# Edits to a minibinder against an RpiB/LacA/LacB family sugar-phosphate isomerase

The surface that the binder covers consists mainly of one exposed helix of the target, a sugar-phosphate isomerase of the RpiB/LacA/LacB family, together with nearby loops and the end of the chain. Its middle is hydrophobic and its rim is charged. Nothing described here is measured: all structures and effects on binding are predictions.

Target sequence: MKIYLGADHQGFYLKERLFAYLAKHGYDVDDVGGKELDPADDFPEFAQLAAMKIIGEEDKDPRAILLCGGGQGMAMAANRFRGIRAAVIWDAFEAKMTRNDNDSNVLCLPARVLEDDEAAWQGIVETWLNTPFAGAARFKRRNMQIDEVA

Starting binder, 72 residues: GYEKMVRFIMRVLGKSFIGPEVVVTPRLKELFRKLFSKVSEEEFERAFNEALSIVREEFKGMTHSEILEFVQ

Co-folded model of the target and the binder:
């Protein structure tokens, strides 16, 4: 499982801590940027680079975790790519459900909510990374329908 | 290497952007350039143009389902 990380200036410090956490725990993690704090950066590029990395990845089960102030813009930008299923998540139960039901491959975290709660963002990320897609026929059918319009 | 770059570009164009009439905007090409920023401009331009040519010629007349199967 390859994991791509991206953040704008509002998610930068949480991304740096998340990168260190994932690397320490043996995950295969790659940082698509911002590589340094830039208060003038714009979130769409990081979501777009991460989405392209996932789609272009030949290895199984590529994932991304994207961080900005609210997580919403990251999800909007990533979801413009066919084959991307990005979800905005700020609790562990919804992290489980978006994996179980929706086979999400992009996790969008609101740094504004999570940055000061290490146990919460670690718990969300571990739950999301370790929850399998349930694979029920209705979930597969709905996922196919998402991509059938574009 | 060069071959991997061509395959990467083909996979993104084929899987995410529908059909052989893909319109590559300057923004999309710039994003690919950033992903391959360590490669010379000459080598990137060659790989990009090769991948785009393959997408436009090889996928001609294919359905979206056939393209997805081909680029698995």
């Amino acid at each position: 499982m390859k994991i791509y990380l991206g953040a704008d200036h509002q998610g930068f410090y949480l991304k740096e801590r998340l990168f260190a956490y994932l690397a320490k725990h043996g995950y295969d993690v790659d940082d698509v940027g911002g590589k340094e704090l830039d208060p003038a950066d714009d979130f769409p590029e990081f979501a777009q680079l991460a989405a392209m990395k996932i789609i272009g990845e030949e290895d199984k089960d590529p994932r991304a975790i994207l961080l900005c102030g609210g997580g919403q813009g990251m999800a909007m930008a990533a979801n413009r790519f066919r084959g991307i299923r990005a979800a905005v998540i700020w609790d562990a139960f919804e992290a489980k459900m978006t994996r179980n039901d929706n086979d999400s491959n992009v996790l969008c975290l609101p740094a504004r909510v999570l940055e000061d709660d290490e146990a919460a963002w670690q718990g969300i990320v571990e739950t999301w990374l370790n929850t399998p897609f349930a694979g029920a026929a209705r979930f597969k059918r709905r996922n196919m329908q998402i991509d059938e319009v574009a | 290497g060069y071959e991997k770059m061509v395959r990467f570009i083909m996979r993104v164009l084929g899987k995410s952007f529908i059909g052989p009439e893909v319109v590559v905007t300057p923004r999309l090409k710039e994003l690919f350039r950033k992903l391959f920023s360590k490669v010379s401009e000459e080598e990137f331009e060659r790989a990009f143009n090769e991948a785009l040519s393959i997408v436009r010629e090889e996928f001609k007349g294919m359905t979206h389902s056939e393209i997805l199967e081909f680029v698995q």

Target Leu49, Met52 and Ile55 form the hydrophobic patch, with Glu45 and Gln48 at one end, Gly56, Glu57 and Glu58 at the other, and Arg82 to the side. The binder lays helices 1 and 2 across the patch, while the loop after helix 1 and part of helix 4 approach target Arg82. Each design below adds one edit to the best design so far, initially the starting binder, and is compared with it.

(1) The F32V variant, edited in helix 2, should bind far less tightly than the starting binder. Valine still touches target Met52, as phenylalanine does, but binder Arg11 in helix 1 loses its hydrogen bonds to the backbone of target Gly56 and Glu57 and its contact with Glu58. Binder Lys15 gains a contact with target Arg82. These distant changes suggest that the large ring helps to position the two helices.

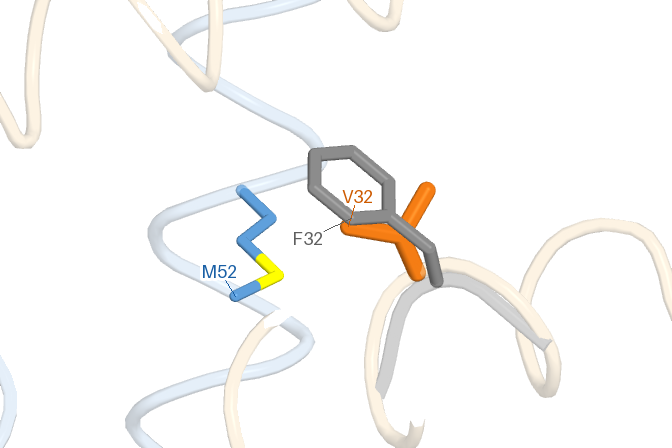
F32V beside target Met52, with the old side chain in gray, the new one in orange and the target's residues in blue. Throughout, dashed lines are the polar contacts of just the one model drawn; the discussion ignores those that don't recur across predictions.

(2) Under L31R, in helix 2, predicted affinity holds steady. Leucine lies against target Gln48, Leu49 and Met52; arginine keeps the hydrophobic contacts, reaches Glu45 and hydrogen-bonds to Gln48. Losses elsewhere may offset this: binder Arg27 and Arg11 give up hydrogen bonds to target Gln48 and Glu57 respectively, and binder Leu28 leaves target Met52. The edit is not kept.

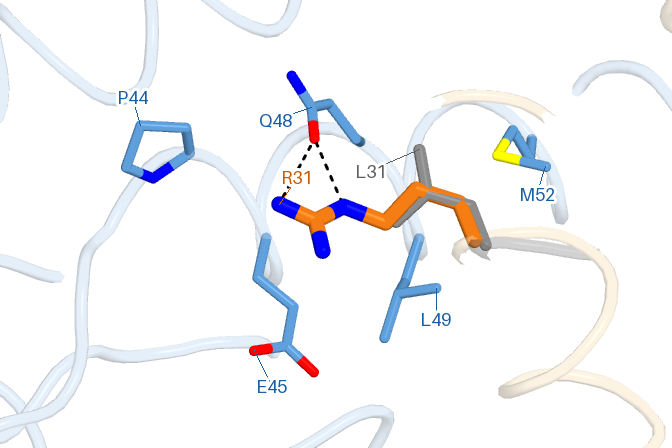
L31R with target Glu45, Gln48, Leu49 and Met52.

(3) Introducing F32Y into helix 2 lowers predicted affinity. Either ring rests on target Met52, but with tyrosine, binder Phe8 loses contact with Met52 and binder Arg11 no longer lies against target Gly56. The added hydroxyl may alter how helix 1 sits in this version of the binder.

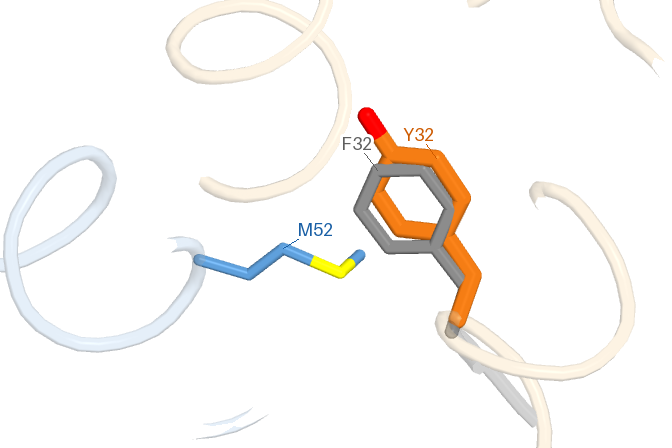
F32Y beside target Met52.

(4) For H64Y, in helix 4, the computed effect on binding is negligible. Histidine leans on target Arg82, whereas tyrosine instead forms a hydrogen bond to the backbone of Ala150, the target's last residue. One peripheral contact appears to replace another of similar worth, and the edit is not kept.

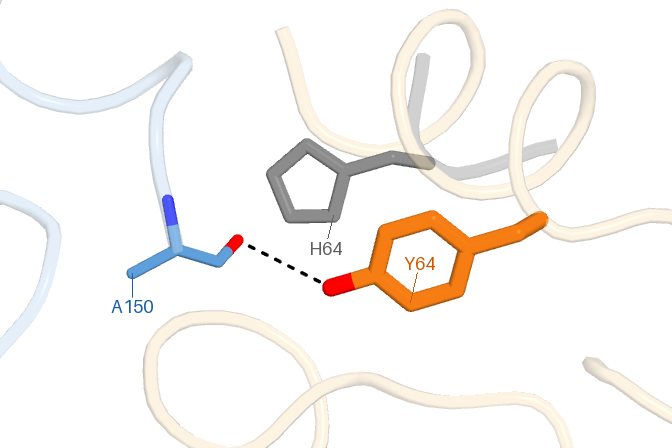
H64Y with target Ala150, the old binder superposed on the new pose.

(5) The V12Q variant, edited in helix 1, should bind far less tightly than the starting binder. Valine sits against target Met52 and Ile55. The glutamine variant cannot be placed reliably on the target, so its contacts are unknown. A likely cause is that a longer side chain with a polar amide is costly to bury against these hydrophobic residues.

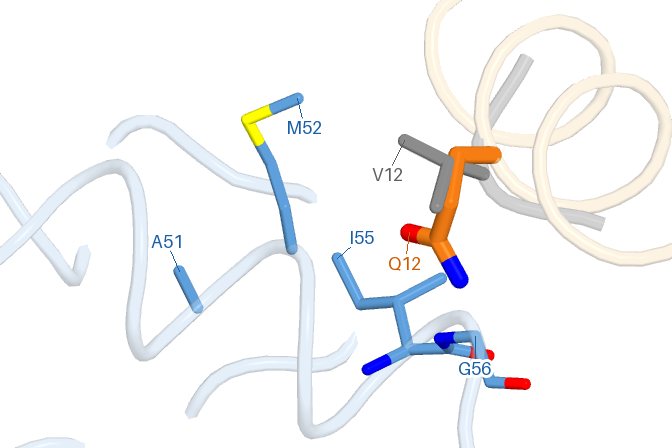
V12Q, with the variant superposed on the earlier design's pose, beside target Ala51, Met52, Ile55 and Gly56.

(6) Under V12M, predicted affinity goes down. Methionine retains valine's contacts with target Met52 and Ile55, but binder Phe8 comes off Met52, and binder Arg11 loses both its packing and its backbone hydrogen bond at target Gly56. Taken with V12Q, this suggests that the site prefers a compact hydrophobic side chain, since even a nonpolar long one disturbs its neighbours.

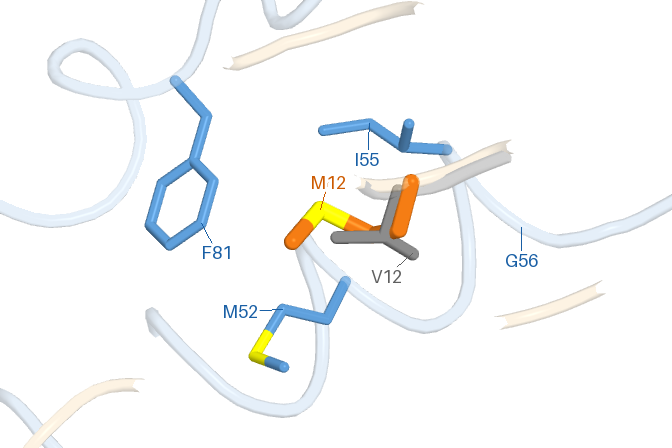
V12M with target Met52, Ile55, Gly56 and Phe81.

(7) Introducing L31A into helix 2 sharply lowers predicted affinity. Alanine reaches only target Met52, giving up leucine's contacts with Gln48 and Leu49. Binder Arg27 also loses its hydrogen bond to target Gln48, and binder Leu28 its contact with Met52. The tolerated L31R shares those two side effects, so the lost coverage of the target helix is the likelier cause.

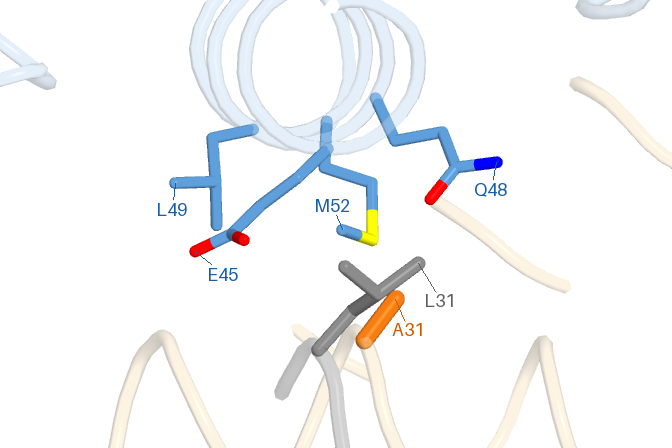
L31A with target Glu45, Gln48, Leu49 and Met52.

(8) For F8Y, in helix 1, the computed effect on binding is detrimental. Phenylalanine lies across target Met52, Lys53 and Gly56. Tyrosine hydrogen-bonds to the Met52 backbone but stays packed only against Gly56. The new bond may not repay the lost packing and the cost of stripping water from the hydroxyl.

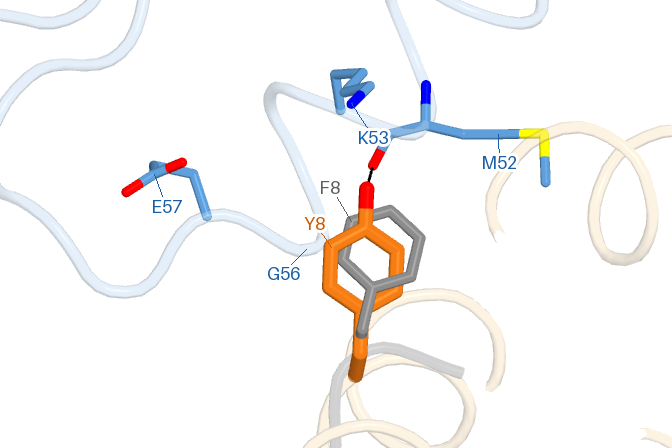
F8Y with target Met52, Lys53, Gly56 and Glu57.

(9) The L31Y variant should bind less tightly than the starting binder. Tyrosine keeps all of leucine's partners, adds target Glu45 and hydrogen-bonds to target Gln48, while binder Arg27 loses its own bond to that residue. Arginine at position 31 makes a similar exchange without penalty, so the rigid ring may fit less well than an aliphatic chain.

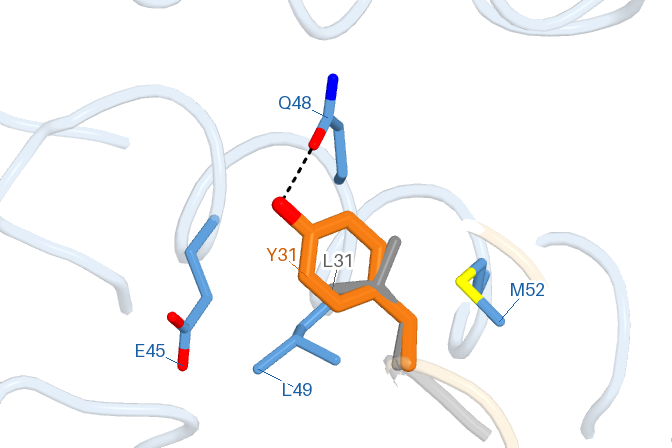
L31Y with target Glu45, Gln48, Leu49 and Met52.

(10) Under I18E, in the loop after helix 1, predicted affinity goes up. Isoleucine rests against target Arg82, whereas glutamate only grazes target Ala150, and binder Leu28 loses contact with target Met52. The contacts do not explain the gain, although an acid may suit an exposed position near the positive Arg82. I18E is carried forward in the best design so far.

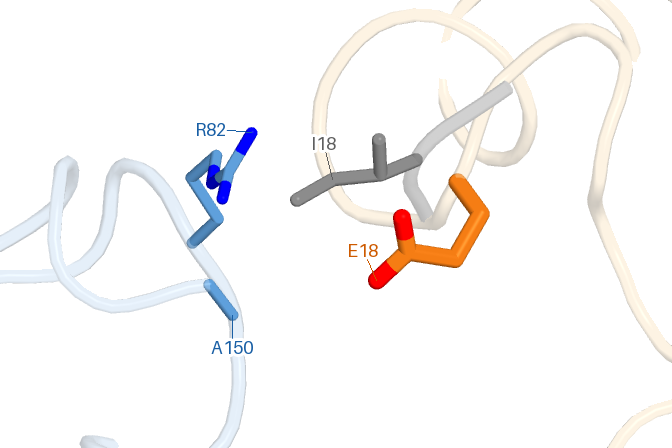
I18E with target Arg82 and Ala150.

(11) Introducing G14R into helix 1 greatly raises predicted affinity. Neither glycine nor arginine makes a lasting contact with the target, but the neighbours rearrange. Binder Arg11 moves a backbone hydrogen bond from target Gly56 to Ile55. Binder Lys15 now lies against target Arg82 and bonds to it through its own backbone, while binder Ser16 releases Ile55 and Arg82. Replacing a flexible glycine with a good helix former may steady the end of helix 1. The best design so far now carries I18E and G14R.

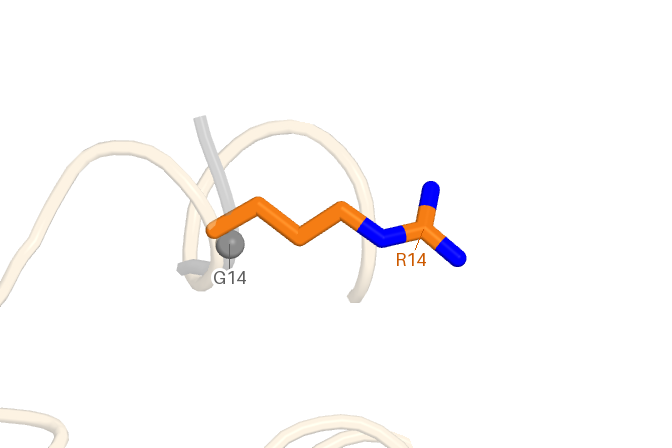
G14R, with no target residue near enough to be drawn.

(12) For R27E, in helix 2, the computed effect on binding is unfavorable. Arginine hydrogen-bonds to target Gln48, while glutamate finds no stable partner. Binder Glu18 gains a salt bridge to target Arg82, but binder Lys15 and Phe17 stop packing against that residue. The lost bond probably contributes, as may placing an acid near target Glu45.

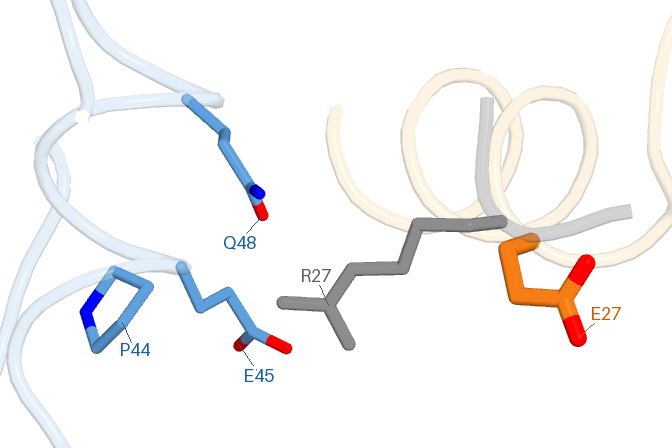
R27E with target Pro44, Glu45 and Gln48.

(13) The F8T variant should bind about as well as the best design so far. In this background, binder Phe8 touches target Lys53 and Gly56 but no longer Met52, and threonine merely brushes Gly56. The ring's remaining contacts therefore seem to add little. The edit is not kept.

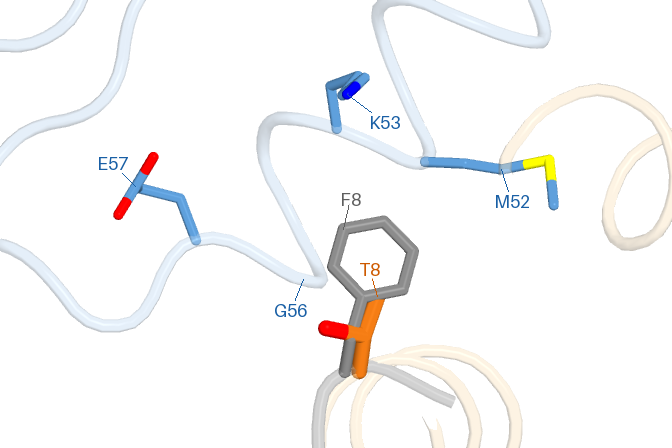
F8T with target Met52, Lys53, Gly56 and Glu57.

(14) Under F32Y, now made in the binder carrying I18E and G14R, predicted affinity is essentially unchanged. The ring stays on target Met52, and binder Arg27 gains a salt bridge to target Glu45. Unlike in design 3, helix 1 loses no contacts, which suggests that the cost of the hydroxyl depends on the rest of the binder. Phe32 is retained.

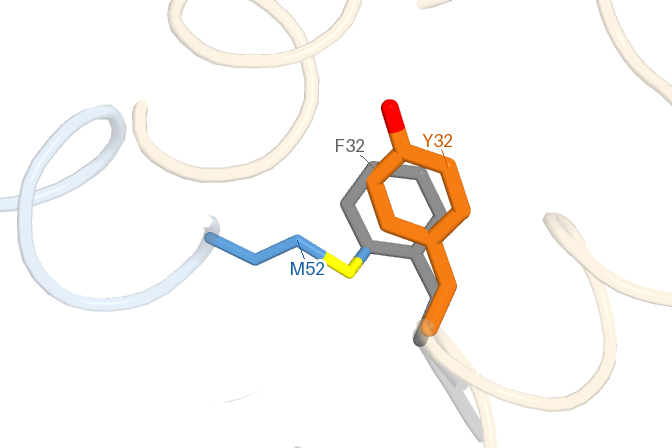
F32Y beside target Met52.

(15) Introducing R27T into helix 2 greatly reduces predicted affinity. Threonine loses arginine's hydrogen bond to target Gln48 and makes no lasting contact in its place. At target Arg82, binder Glu18 gains a salt bridge and binder Phe17 loses its packing. Since neutral threonine fares worse than glutamate, charge repulsion cannot explain both results. Both lack arginine's reach, and the β-branched threonine may also weaken the helix.

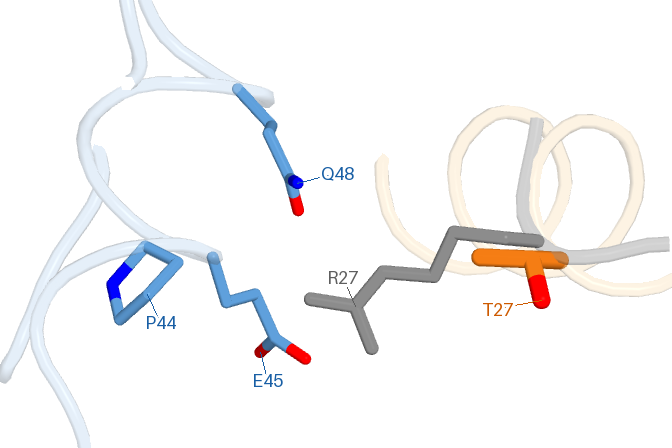
R27T with target Pro44, Glu45 and Gln48.

(16) For L68I, in helix 4, the computed effect on binding is detrimental. Leucine makes glancing contact with target Arg82, Asp147 and Glu148, and isoleucine only with Arg82. The backbone of binder Lys15 also loses its hydrogen bond to Arg82. Leucine's shape may help to hold that target side chain in position.

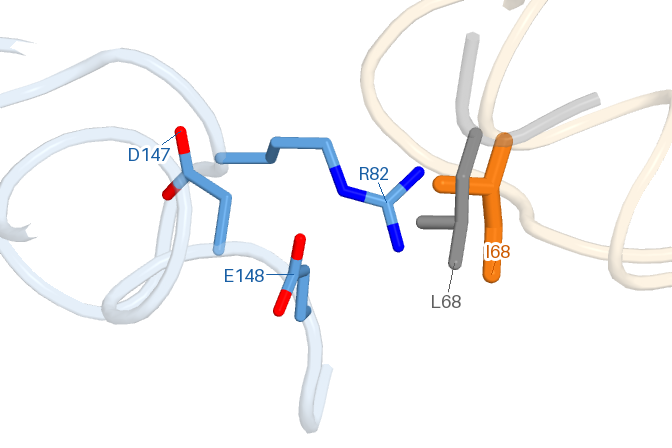
L68I with target Arg82, Asp147 and Glu148.

(17) The F32P variant should bind far less tightly than the best design so far. Proline still meets target Met52, but binder Leu28 loses its contact there, which the best design so far has regained. A salt bridge from binder Arg27 to target Glu45 and a contact from binder Leu68 to target Glu148 do not compensate. Proline lacks the ring's bulk, as valine does, and probably also distorts helix 2.

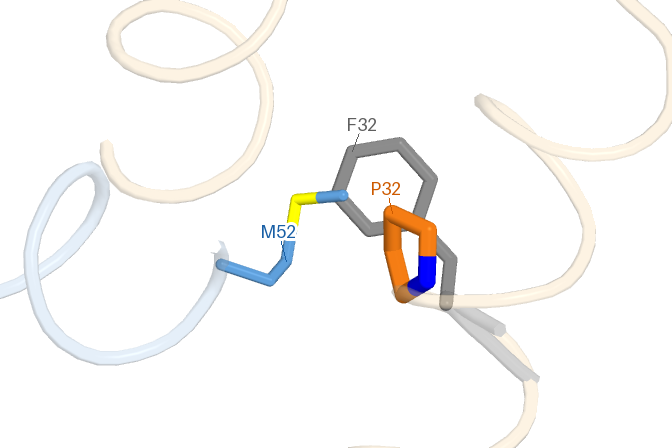
F32P beside target Met52.

(18) Under K34N, in helix 2, predicted affinity falls steeply. Lysine lies along target Glu45 and forms a salt bridge with it, whereas the shorter, neutral asparagine offers only a hydrogen bond. At target Arg82, binder Glu18 again gains a salt bridge as binder Phe17 loses its packing. The charge pairing with Glu45 appears to matter, though asparagine's poor helix propensity may contribute.

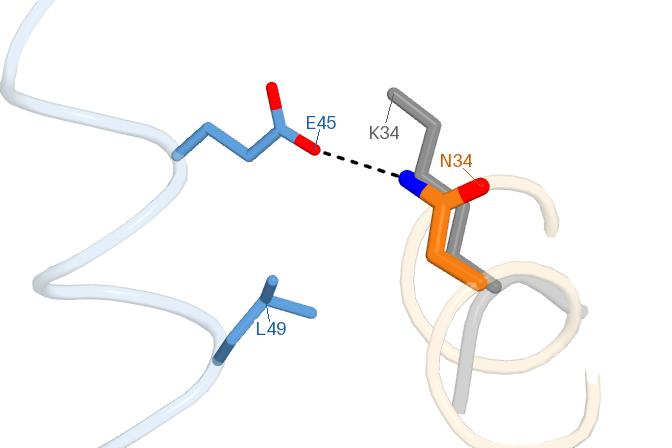
K34N with target Glu45 and Leu49.

(19) Introducing K15V at the end of helix 1 leaves predicted affinity about the same. Valine gives up lysine's packing against target Arg82 but keeps the contact with target Ile55 and the hydrogen bond from its own backbone to Arg82. Neither retained interaction needs a charged side chain, which may explain the tolerance. The edit is not kept.

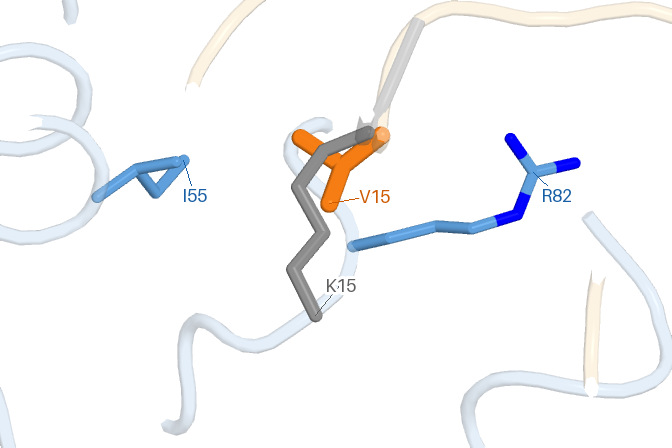
K15V with target Ile55 and Arg82.

The best design overall is design 11, which carries I18E and G14R and is predicted to bind far more tightly than the starting binder, with a confidently modelled interface.

Final sequence: GYEKMVRFIMRVLRKSFEGPEVVVTPRLKELFRKLFSKVSEEEFERAFNEALSIVREEFKGMTHSEILEFVQ

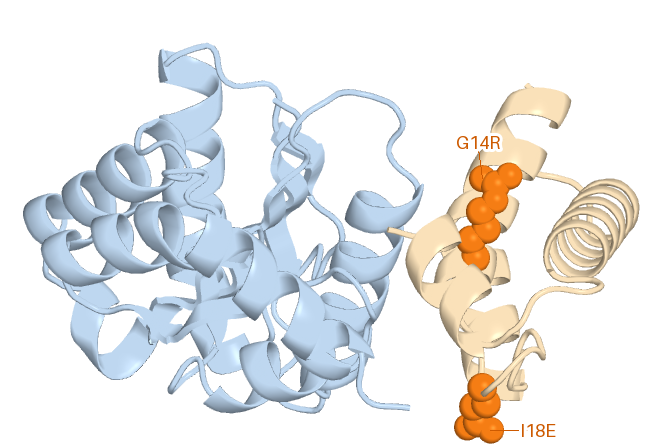
The final complex, with the target in pale blue, the binder in pale orange and the side chains changed by G14R and I18E as orange spheres.

For this target, the predictions favor a close-fitting hydrophobic cover over Leu49, Met52 and Ile55. Binder position 12 does best with a compact valine, position 31 with leucine or the long aliphatic stem of arginine, and position 32 with an aromatic ring, most reliably phenylalanine. Binder Leu28 and Leu35 complete the cover but are untested.

At the rim, the predictions favor long, positive side chains at binder positions 27 and 34, facing target Gln48 and Glu45. Binder Arg7 and Arg11, also untested, engage the loop around target Glu58. Arginine at binder position 14, glutamate at 18 and leucine at 68 are preferred despite little direct contact, while positions 8, 15 and 64 allow some variation. The changes to avoid in the binder are long or polar side chains at 12, alanine or tyrosine at 31, valine or proline at 32, tyrosine at 8, and loss of the basic residues at 27 and 34.